Scientist: The surface this antibody Fv covers on its target, an acyl carrier protein from Nannocystis, is largely helical and mixes charged and hydrophobic side chains.

The target sequence is: MKSAAEIRDWMVDYLANNLRIERAAIDPSTRLDDYGMQSILAAAMTRDLQDYVGFELPQNIAARHPTIDALAQALADPSLQT

The starting design is: VH: QVQLQESGAEVMKPGASVKISCKATGYTFTDYWMEWMKQRPGGGLEYIGEIFPLIGYTYYNEKFKGKATFTADTSSNTAYMQLSSLTSEDSAVYYCARSLGGLIYWGQGTTLTVSS VL: DIELTQSPATLSVTPGDSVSLSCRASQSIRENLHWYQQKSHEPPRLLIKYASTRASGIPSRFSGSGSGTDFTLSINSVETEDFGMYFCGQRYDRSITFGGGTKLEIK

A model of the two together, with the target as the first chain:
Amino acid sequence: MKSAAEIRDWMVDYLANNLRIERAAIDPSTRLDDYGMQSILAAAMTRDLQDYVGFELPQNIAARHPTIDALAQALADPSLQT
Amino acid sequence: QVQLQESGAEVMKPGASVKISCKATGYTFTDYWMEWMKQRPGGGLEYIGEIFPLIGYTYYNEKFKGKATFTADTSSNTAYMQLSSLTSEDSAVYYCARSLGGLIYWGQGTTLTVSS
Amino acid sequence: DIELTQSPATLSVTPGDSVSLSCRASQSIRENLHWYQQKSHEPPRLLIKYASTRASGIPSRFSGSGSGTDFTLSINSVETEDFGMYFCGQRYDRSITFGGGTKLEIK
Repeated sequence: MKSAAEIRDWMVDYLANNLRIERAAIDPSTRLDDYGMQSILAAAMTRDLQDYVGFELPQNIAARHPTIDALAQALADPSLQT
Repeated sequence: QVQLQESGAEVMKPGASVKISCKATGYTFTDYWMEWMKQRPGGGLEYIGEIFPLIGYTYYNEKFKGKATFTADTSSNTAYMQLSSLTSEDSAVYYCARSLGGLIYWGQGTTLTVSS
Repeated sequence: DIELTQSPATLSVTPGDSVSLSCRASQSIRENLHWYQQKSHEPPRLLIKYASTRASGIPSRFSGSGSGTDFTLSINSVETEDFGMYFCGQRYDRSITFGGGTKLEIK
């Protein structure tokens, strides 16, 4: 099971790499939609994040937890595991 | 059905230049970085660099600055890599690949032979 | 640059054997390590992304593990189609780097 810190770090790395920006430019408390992600990147990140954590993401979880920190905390909740 | 179709094999003399093409189909060419790799005989892979076709931004591995030049033609969905001042050390297979999260889609490779 | 060291350089096995291939990074790359297979006269194919996730269409006999600096690709019950070259690659930093490769060959 992935920890909140592992999920946060994974998302920071994914955005830095796929946006071609430095990790220091990724603030986990900033809203994800403030990074100007194209819908193609957002969709790819969602699929890859599901594969990383090992379960389908609950519908609308990113809308309910719109920052990297909030989403990582939410996805680290053991109640999402089987 | 993403496909990357590279141009055909080239046989070149030392000192010449060559331009390798990579035509993209099945996706929006301008939305993704295009990566370029070199594979020498013996199998080692090296990263050459990349281009973002929408605006022509390039990044080169330091080893290939001055050797490789990337361009892209958004009207034909084709990326290009020019290799200049060819030597026998440039003899290799060259790949393009589309980058998103990993190198999932690769061209079939272009074999370059530089012989005197 | 982040260096990736693969071992062994060559692994000779009989179909049905289970094997493990190693990749070690010169500094932590967290889980930003990908595995590629390359058969003779073909481009590389992505097998494993982010250390442990199989790419779409990859058989379950392939698995990846590790984080930080030490990574393993495991092949459970090698099939004849699995012989070829295996590379690890990273994109933790701006430049991609690859390991030197492990050749999986029939004994």

Colleague: Numbering runs sequentially along each chain. VL lies over target Asp13, Trp10, Tyr14 and Asp48, while VH reaches Ile40, Ala44 and the loop residue Arg20. Every structure and binding effect we discuss is a computational prediction, not a measurement.

Scientist: Taking the starting design as the baseline, how does affinity compare with VH Trp33Glu and VL Arg30Lys?

Colleague: Predicted affinity is far lower. VH Trp33 originally rests against target Arg20, and VL Arg30 forms a salt bridge with target Asp13. The variant has no reliable placement, so its contacts are unknown, and either replacement could be responsible.

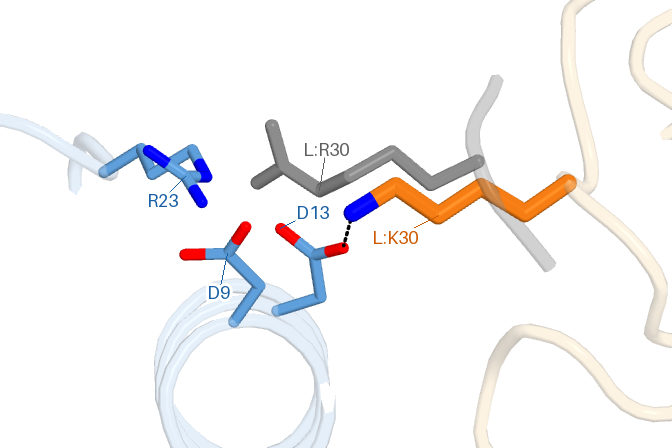
VL Arg30Lys near target Asp9, Asp13 and Arg23, with the old side chain gray, the new one orange and target residues blue. Dashes in these pictures mark polar contacts in a single prediction; the description keeps to bonds found in a majority of the models.

Scientist: Which way does VL Arg30Asn move binding?

Colleague: Sharply downward, in the prediction. Asparagine hydrogen-bonds to target Asp13 but gives up the salt bridge and the contact with Asp9. This acidic patch seems to favor arginine's reach and charge, despite target Arg23 nearby.

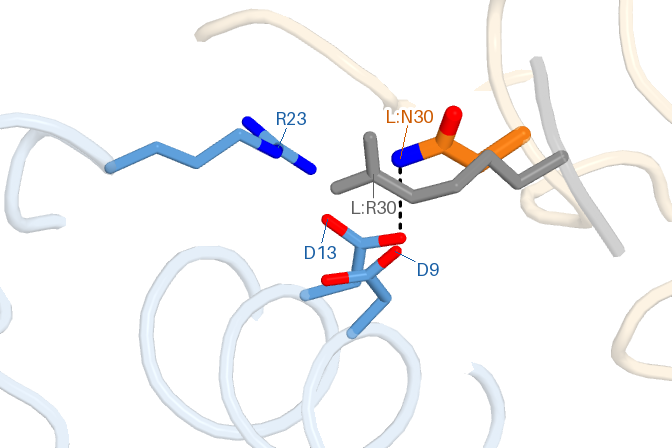
VL Arg30Asn with target Asp9, Asp13 and Arg23.

Scientist: Does binding drop with VL Tyr92Ser?

Colleague: Yes, it is predicted to drop steeply. This CDR-L3 tyrosine lies against target Arg23, with a backbone hydrogen bond as well. The variant's position is uncertain, but serine can still offer a backbone, so the missing ring is the likelier cause.

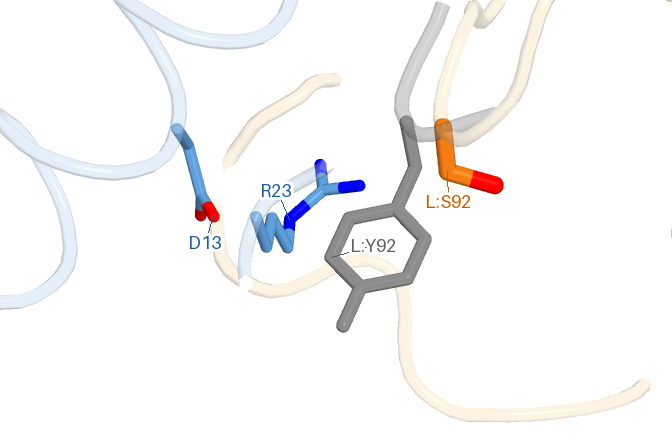
VL Tyr92Ser, overlaid on the earlier pose, with target Asp13 and Arg23.

Scientist: Is VH Ser99Trp with VL Arg94Tyr an upgrade or a downgrade?

Colleague: A large predicted downgrade, without a dependable binding pose. Both original residues meet target Arg20, VH Ser99 through a hydrogen bond and VL Arg94 through close contact despite their like charges. The new rings may crowd that site, though their effects cannot be separated.

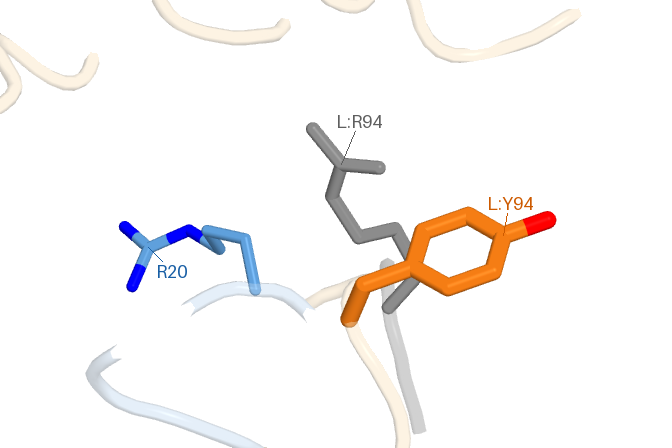
VL Arg94Tyr, overlaid on the earlier pose, with target Arg20.

Scientist: How does affinity compare with only VL Thr53His?

Colleague: It is computed to be lower. Histidine keeps this CDR-L2 position against target Asp51 and adds a hydrogen bond to its backbone, while VL Tyr92 gains contact with target Asp13. Those gains don't explain the decline.

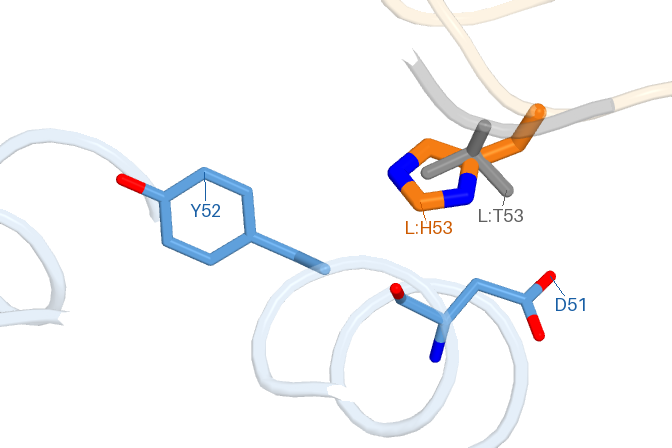
VL Thr53His with target Asp51 and Tyr52.

Scientist: Where do VH Asp31Glu and VL Arg30Trp take binding?

Colleague: Far downward, by prediction. In the baseline, VH Asp31 touches target Ile40 and VL Arg30 pairs with target Asp13. The variant cannot be placed with confidence. Losing that salt bridge is a plausible cause, but the VH replacement may contribute.

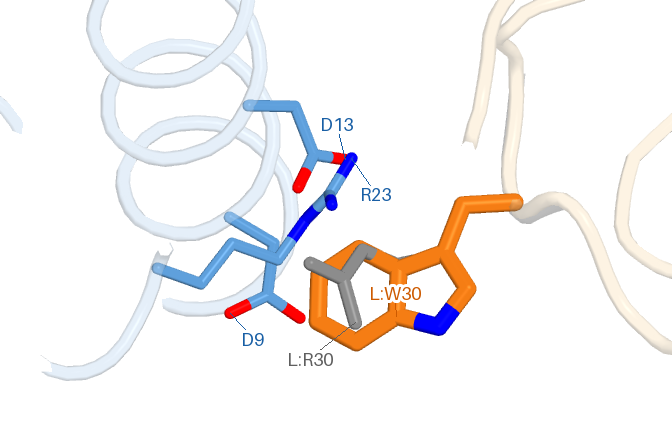
VL Arg30Trp, overlaid on the earlier pose, with target Asp9, Asp13 and Arg23.

Scientist: Does binding fall after VL Tyr92Met and VL Arg94Leu?

Colleague: Yes, the modelled fall is large, and no convincing pose emerges. The original CDR-L3 residues lie against target Arg23 and Arg20, respectively. Removing the like charge beside Arg20 sounds helpful, but any benefit is invisible with the tyrosine also gone.

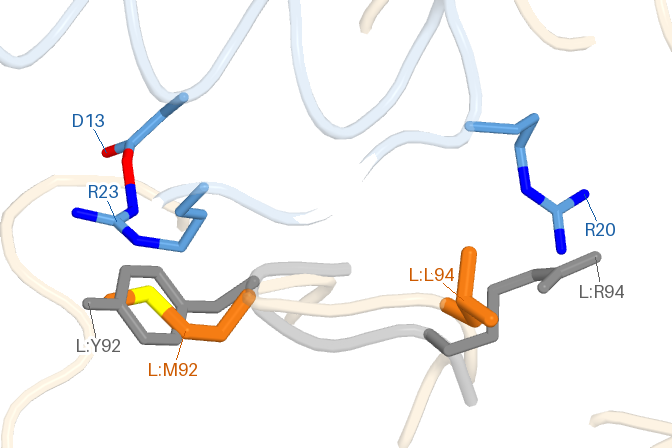
VL Tyr92Met and Arg94Leu with target Asp13, Arg20 and Arg23.

Scientist: Upgrade or downgrade for VL Glu31Ser with VL Thr53Ser?

Colleague: A predicted upgrade, and this variant becomes the baseline. VL Glu31 has a salt bridge with target Lys2 and a hydrogen bond to Tyr52, but sits near the like-charged Glu6. Serine there only grazes Trp10 and Tyr52. VL Ser53 stays against target Asp51 and adds a hydrogen bond to its backbone. Elsewhere, VL Arg30 gains a salt bridge with target Asp9, and VL Tyr92 reaches Asp13. Relief of charge repulsion may help, but neither replacement can take the credit alone.

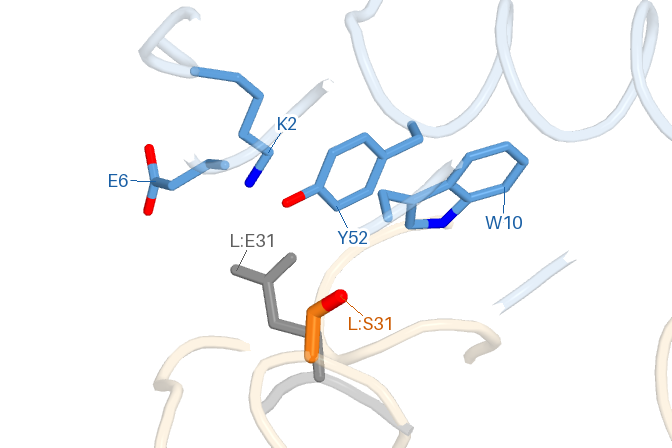
VL Glu31Ser with target Lys2, Glu6, Trp10 and Tyr52.

Scientist: Against that baseline, what is the affinity with VH Asp31Asn and VH Leu100Met?

Colleague: Much lower, as computed, with the binding position unresolved. VH Asp31 only skims target Gln38 and Ile40, whereas VH Leu100 in CDR-H3 sits against Ile40 and Ala44. That makes losing leucine's branched shape the stronger suspect, though the pair leaves it unproven.

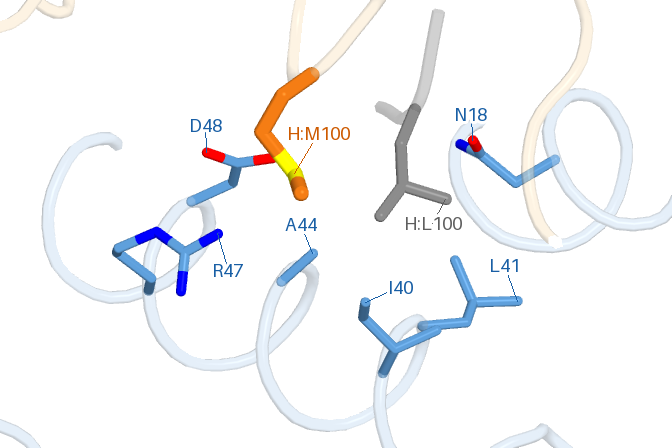
VH Leu100Met, overlaid on the earlier pose, with target Ile40, Leu41 and Ala44 among the residues shown.

Scientist: In which direction, if any, does VH Gly102Pro shift binding?

Colleague: Upward, in the prediction, so it joins the serines in the baseline. Glycine makes no consistent target contact, and proline just brushes target Asp48. However, VH Ser99 regains its hydrogen bond to target Arg20, and VL Tyr50 gains contact with Asp48. Proline restricts the backbone, so it may hold CDR-H3 in a useful shape.

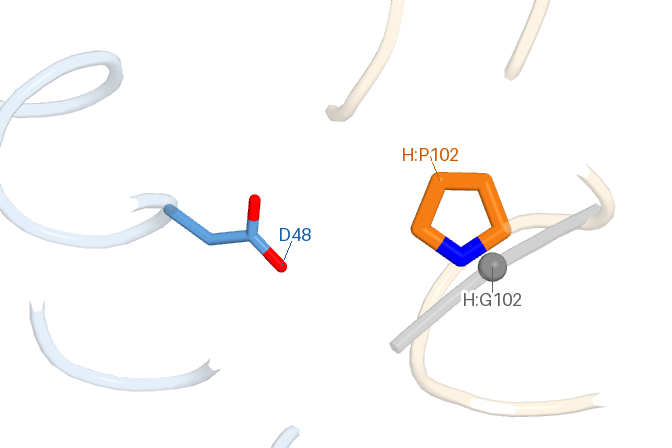
VH Gly102Pro with target Asp48.

Scientist: Does VH Trp33Tyr lower binding?

Colleague: No, predicted binding stays about level, and the baseline keeps tryptophan. Both side chains lie against target Arg20. Aromatic faces pair well with arginine's flat, charged end, and either ring appears sufficient in this part of CDR-H1.

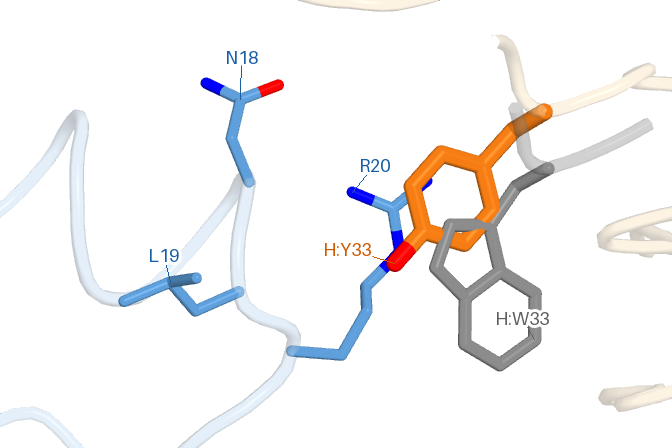
VH Trp33Tyr with target Asn18, Leu19 and Arg20.

Scientist: Is VL Ser53Asp an upgrade or a downgrade?

Colleague: Neither; it is a sideways move in the predictions, so serine stays. Aspartate still touches target Asp51 but loses the hydrogen bond to its backbone. Since histidine makes that bond and fares worse than threonine, compact size may matter more here than the bond.

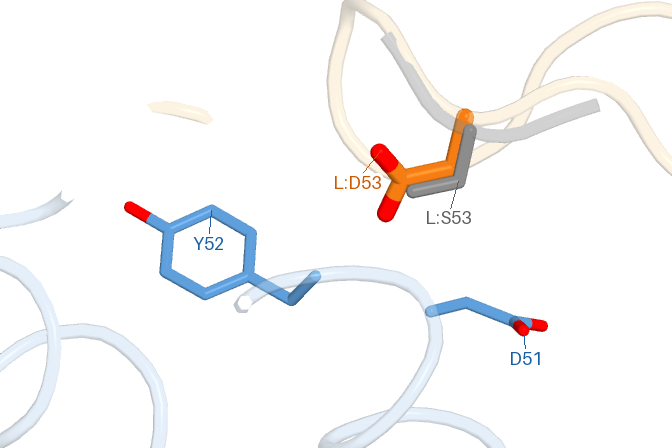
VL Ser53Asp with target Asp51 and Tyr52.

Scientist: How does affinity with VL Tyr92Glu compare with the baseline?

Colleague: It is expected to be far lower, and the variant has no trustworthy pose. The tyrosine now spans target Asp13 and Arg23. Glutamate might attract Arg23, but could repel Asp13 and, like serine and methionine, lacks a broad ring.

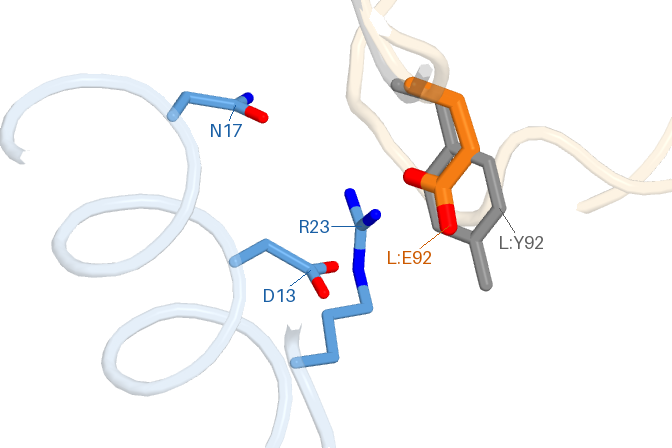
VL Tyr92Glu, overlaid on the earlier pose, with target Asp13, Asn17 and Arg23.

Scientist: Which way does binding go with VH Leu100Pro?

Colleague: Steeply downward, as modelled. Leucine covers the hydrophobic patch of target Ile40, Leu41 and Ala44, while proline leaves it and touches Asn18 instead. Proline probably lacks the reach, and may also bend the loop unfavorably.

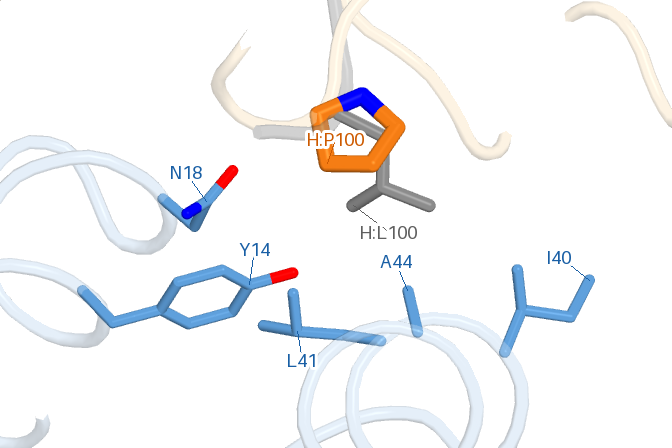
VH Leu100Pro with target Tyr14, Asn18, Ile40, Leu41 and Ala44.

Scientist: Does binding weaken with VL Asn32Ser?

Colleague: Yes, it is predicted to weaken. This CDR-L1 asparagine sits against target Asp13 and hydrogen-bonds to it, whereas serine makes only faint contact. The shorter side chain seems unable to span the gap.

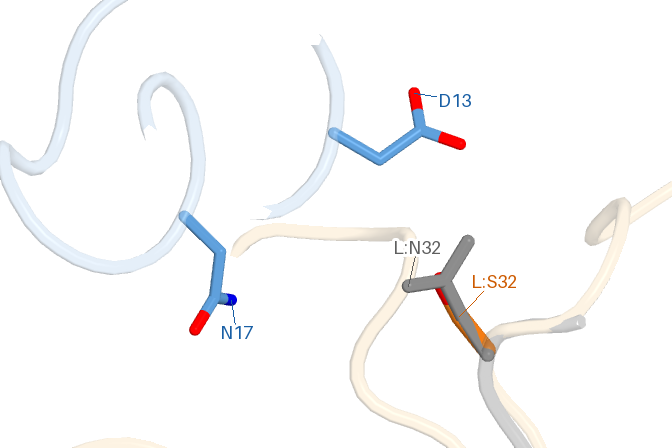
VL Asn32Ser with target Asp13 and Asn17.

Scientist: Is VL Tyr50Ile a step up or down?

Colleague: A large step down in predicted binding. Isoleucine keeps tyrosine's contacts with target Trp10 and Tyr14 but loses Asp48, and the binder shifts. The salt bridges from VL Arg30 to target Asp9 and from framework VL Lys49 to target Asp51 disappear. The tyrosine apparently helps position the wider interface.

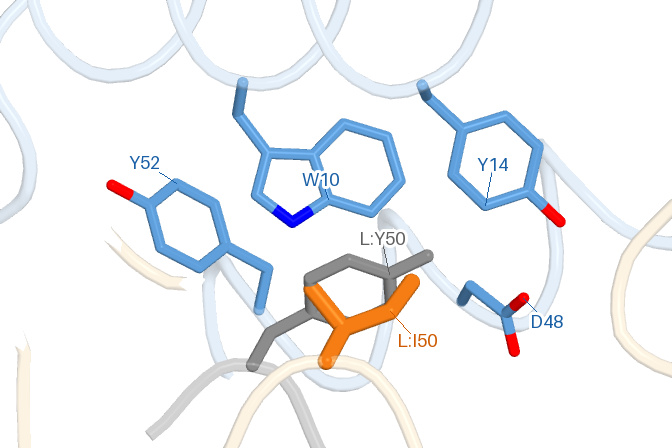
VL Tyr50Ile with target Trp10, Tyr14, Asp48 and Tyr52.

Scientist: What is the affinity with VL Arg30Tyr alone?

Colleague: Far below the baseline's, by prediction, with no reliable placement. Arginine now bridges target Asp9 and Asp13, which neutral tyrosine cannot do by charge. As with asparagine, hydrogen-bonding ability seems a poor substitute.

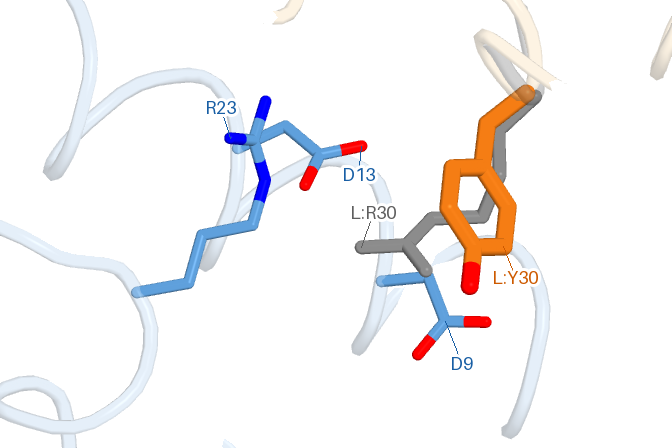
VL Arg30Tyr, overlaid on the earlier pose, with target Asp9, Asp13 and Arg23.

Scientist: Where do VH Leu100Trp and VL Arg94Asn move binding?

Colleague: Strongly downward, as computed. The leucine fits against target Ile40, Leu41 and Ala44, and the arginine against Arg20. Tryptophan may be too bulky, but with the pose in doubt and the replacements combined, the cause stays open.

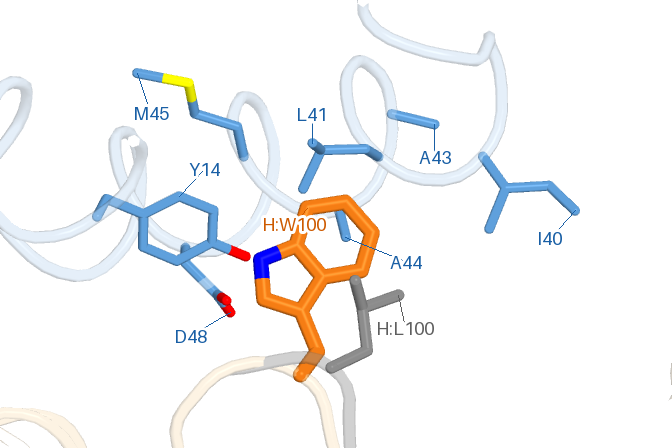
VH Leu100Trp, overlaid on the earlier pose, with target Ile40, Leu41 and Ala44 among the residues shown.

Scientist: Which design is best overall?

Colleague: The one carrying VL Glu31Ser, VL Thr53Ser and VH Gly102Pro. It has a confidently modelled interface and is predicted to bind far better than the start.

Its sequence is: VH: QVQLQESGAEVMKPGASVKISCKATGYTFTDYWMEWMKQRPGGGLEYIGEIFPLIGYTYYNEKFKGKATFTADTSSNTAYMQLSSLTSEDSAVYYCARSLGPLIYWGQGTTLTVSS VL: DIELTQSPATLSVTPGDSVSLSCRASQSIRSNLHWYQQKSHEPPRLLIKYASSRASGIPSRFSGSGSGTDFTLSINSVETEDFGMYFCGQRYDRSITFGGGTKLEIK

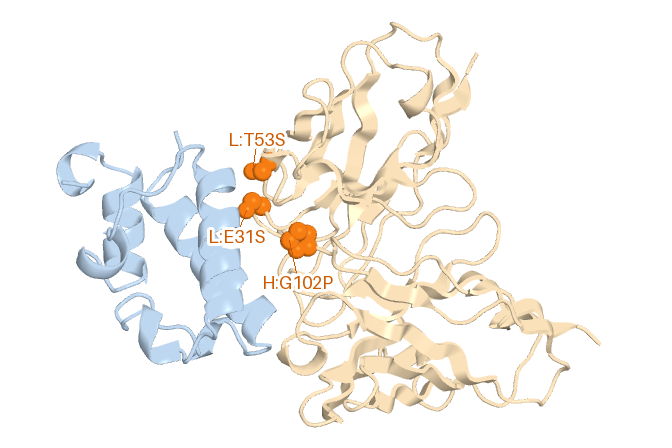
The whole final complex, with the target pale blue, the binder pale orange and side chains that differ from the start as orange spheres.

Scientist: So what does this target want from a binder?

Colleague: The predictions favor arginine at VL 30 for target Asp9 and Asp13, supported by asparagine at VL 32. They favor tyrosine at VL 50 over target Trp10, Tyr14 and Asp48, tyrosine at VL 92 against target Arg23, and leucine at VH 100 on the hydrophobic patch. Target Arg20 accepts tryptophan or tyrosine at VH 33. It also meets VH Glu35 and Glu50, which are never varied, and VH Ser99 and VL Arg94, which change only in pairs.

The predicted gains come from positions with lighter or dispensable contacts: serines together at VL 31 and 53, and proline at VH 102. The predictions argue against neutralizing VL 30, shortening VL 32, removing the rings at VL 50 or 92, and placing histidine at VL 53 or proline at VH 100.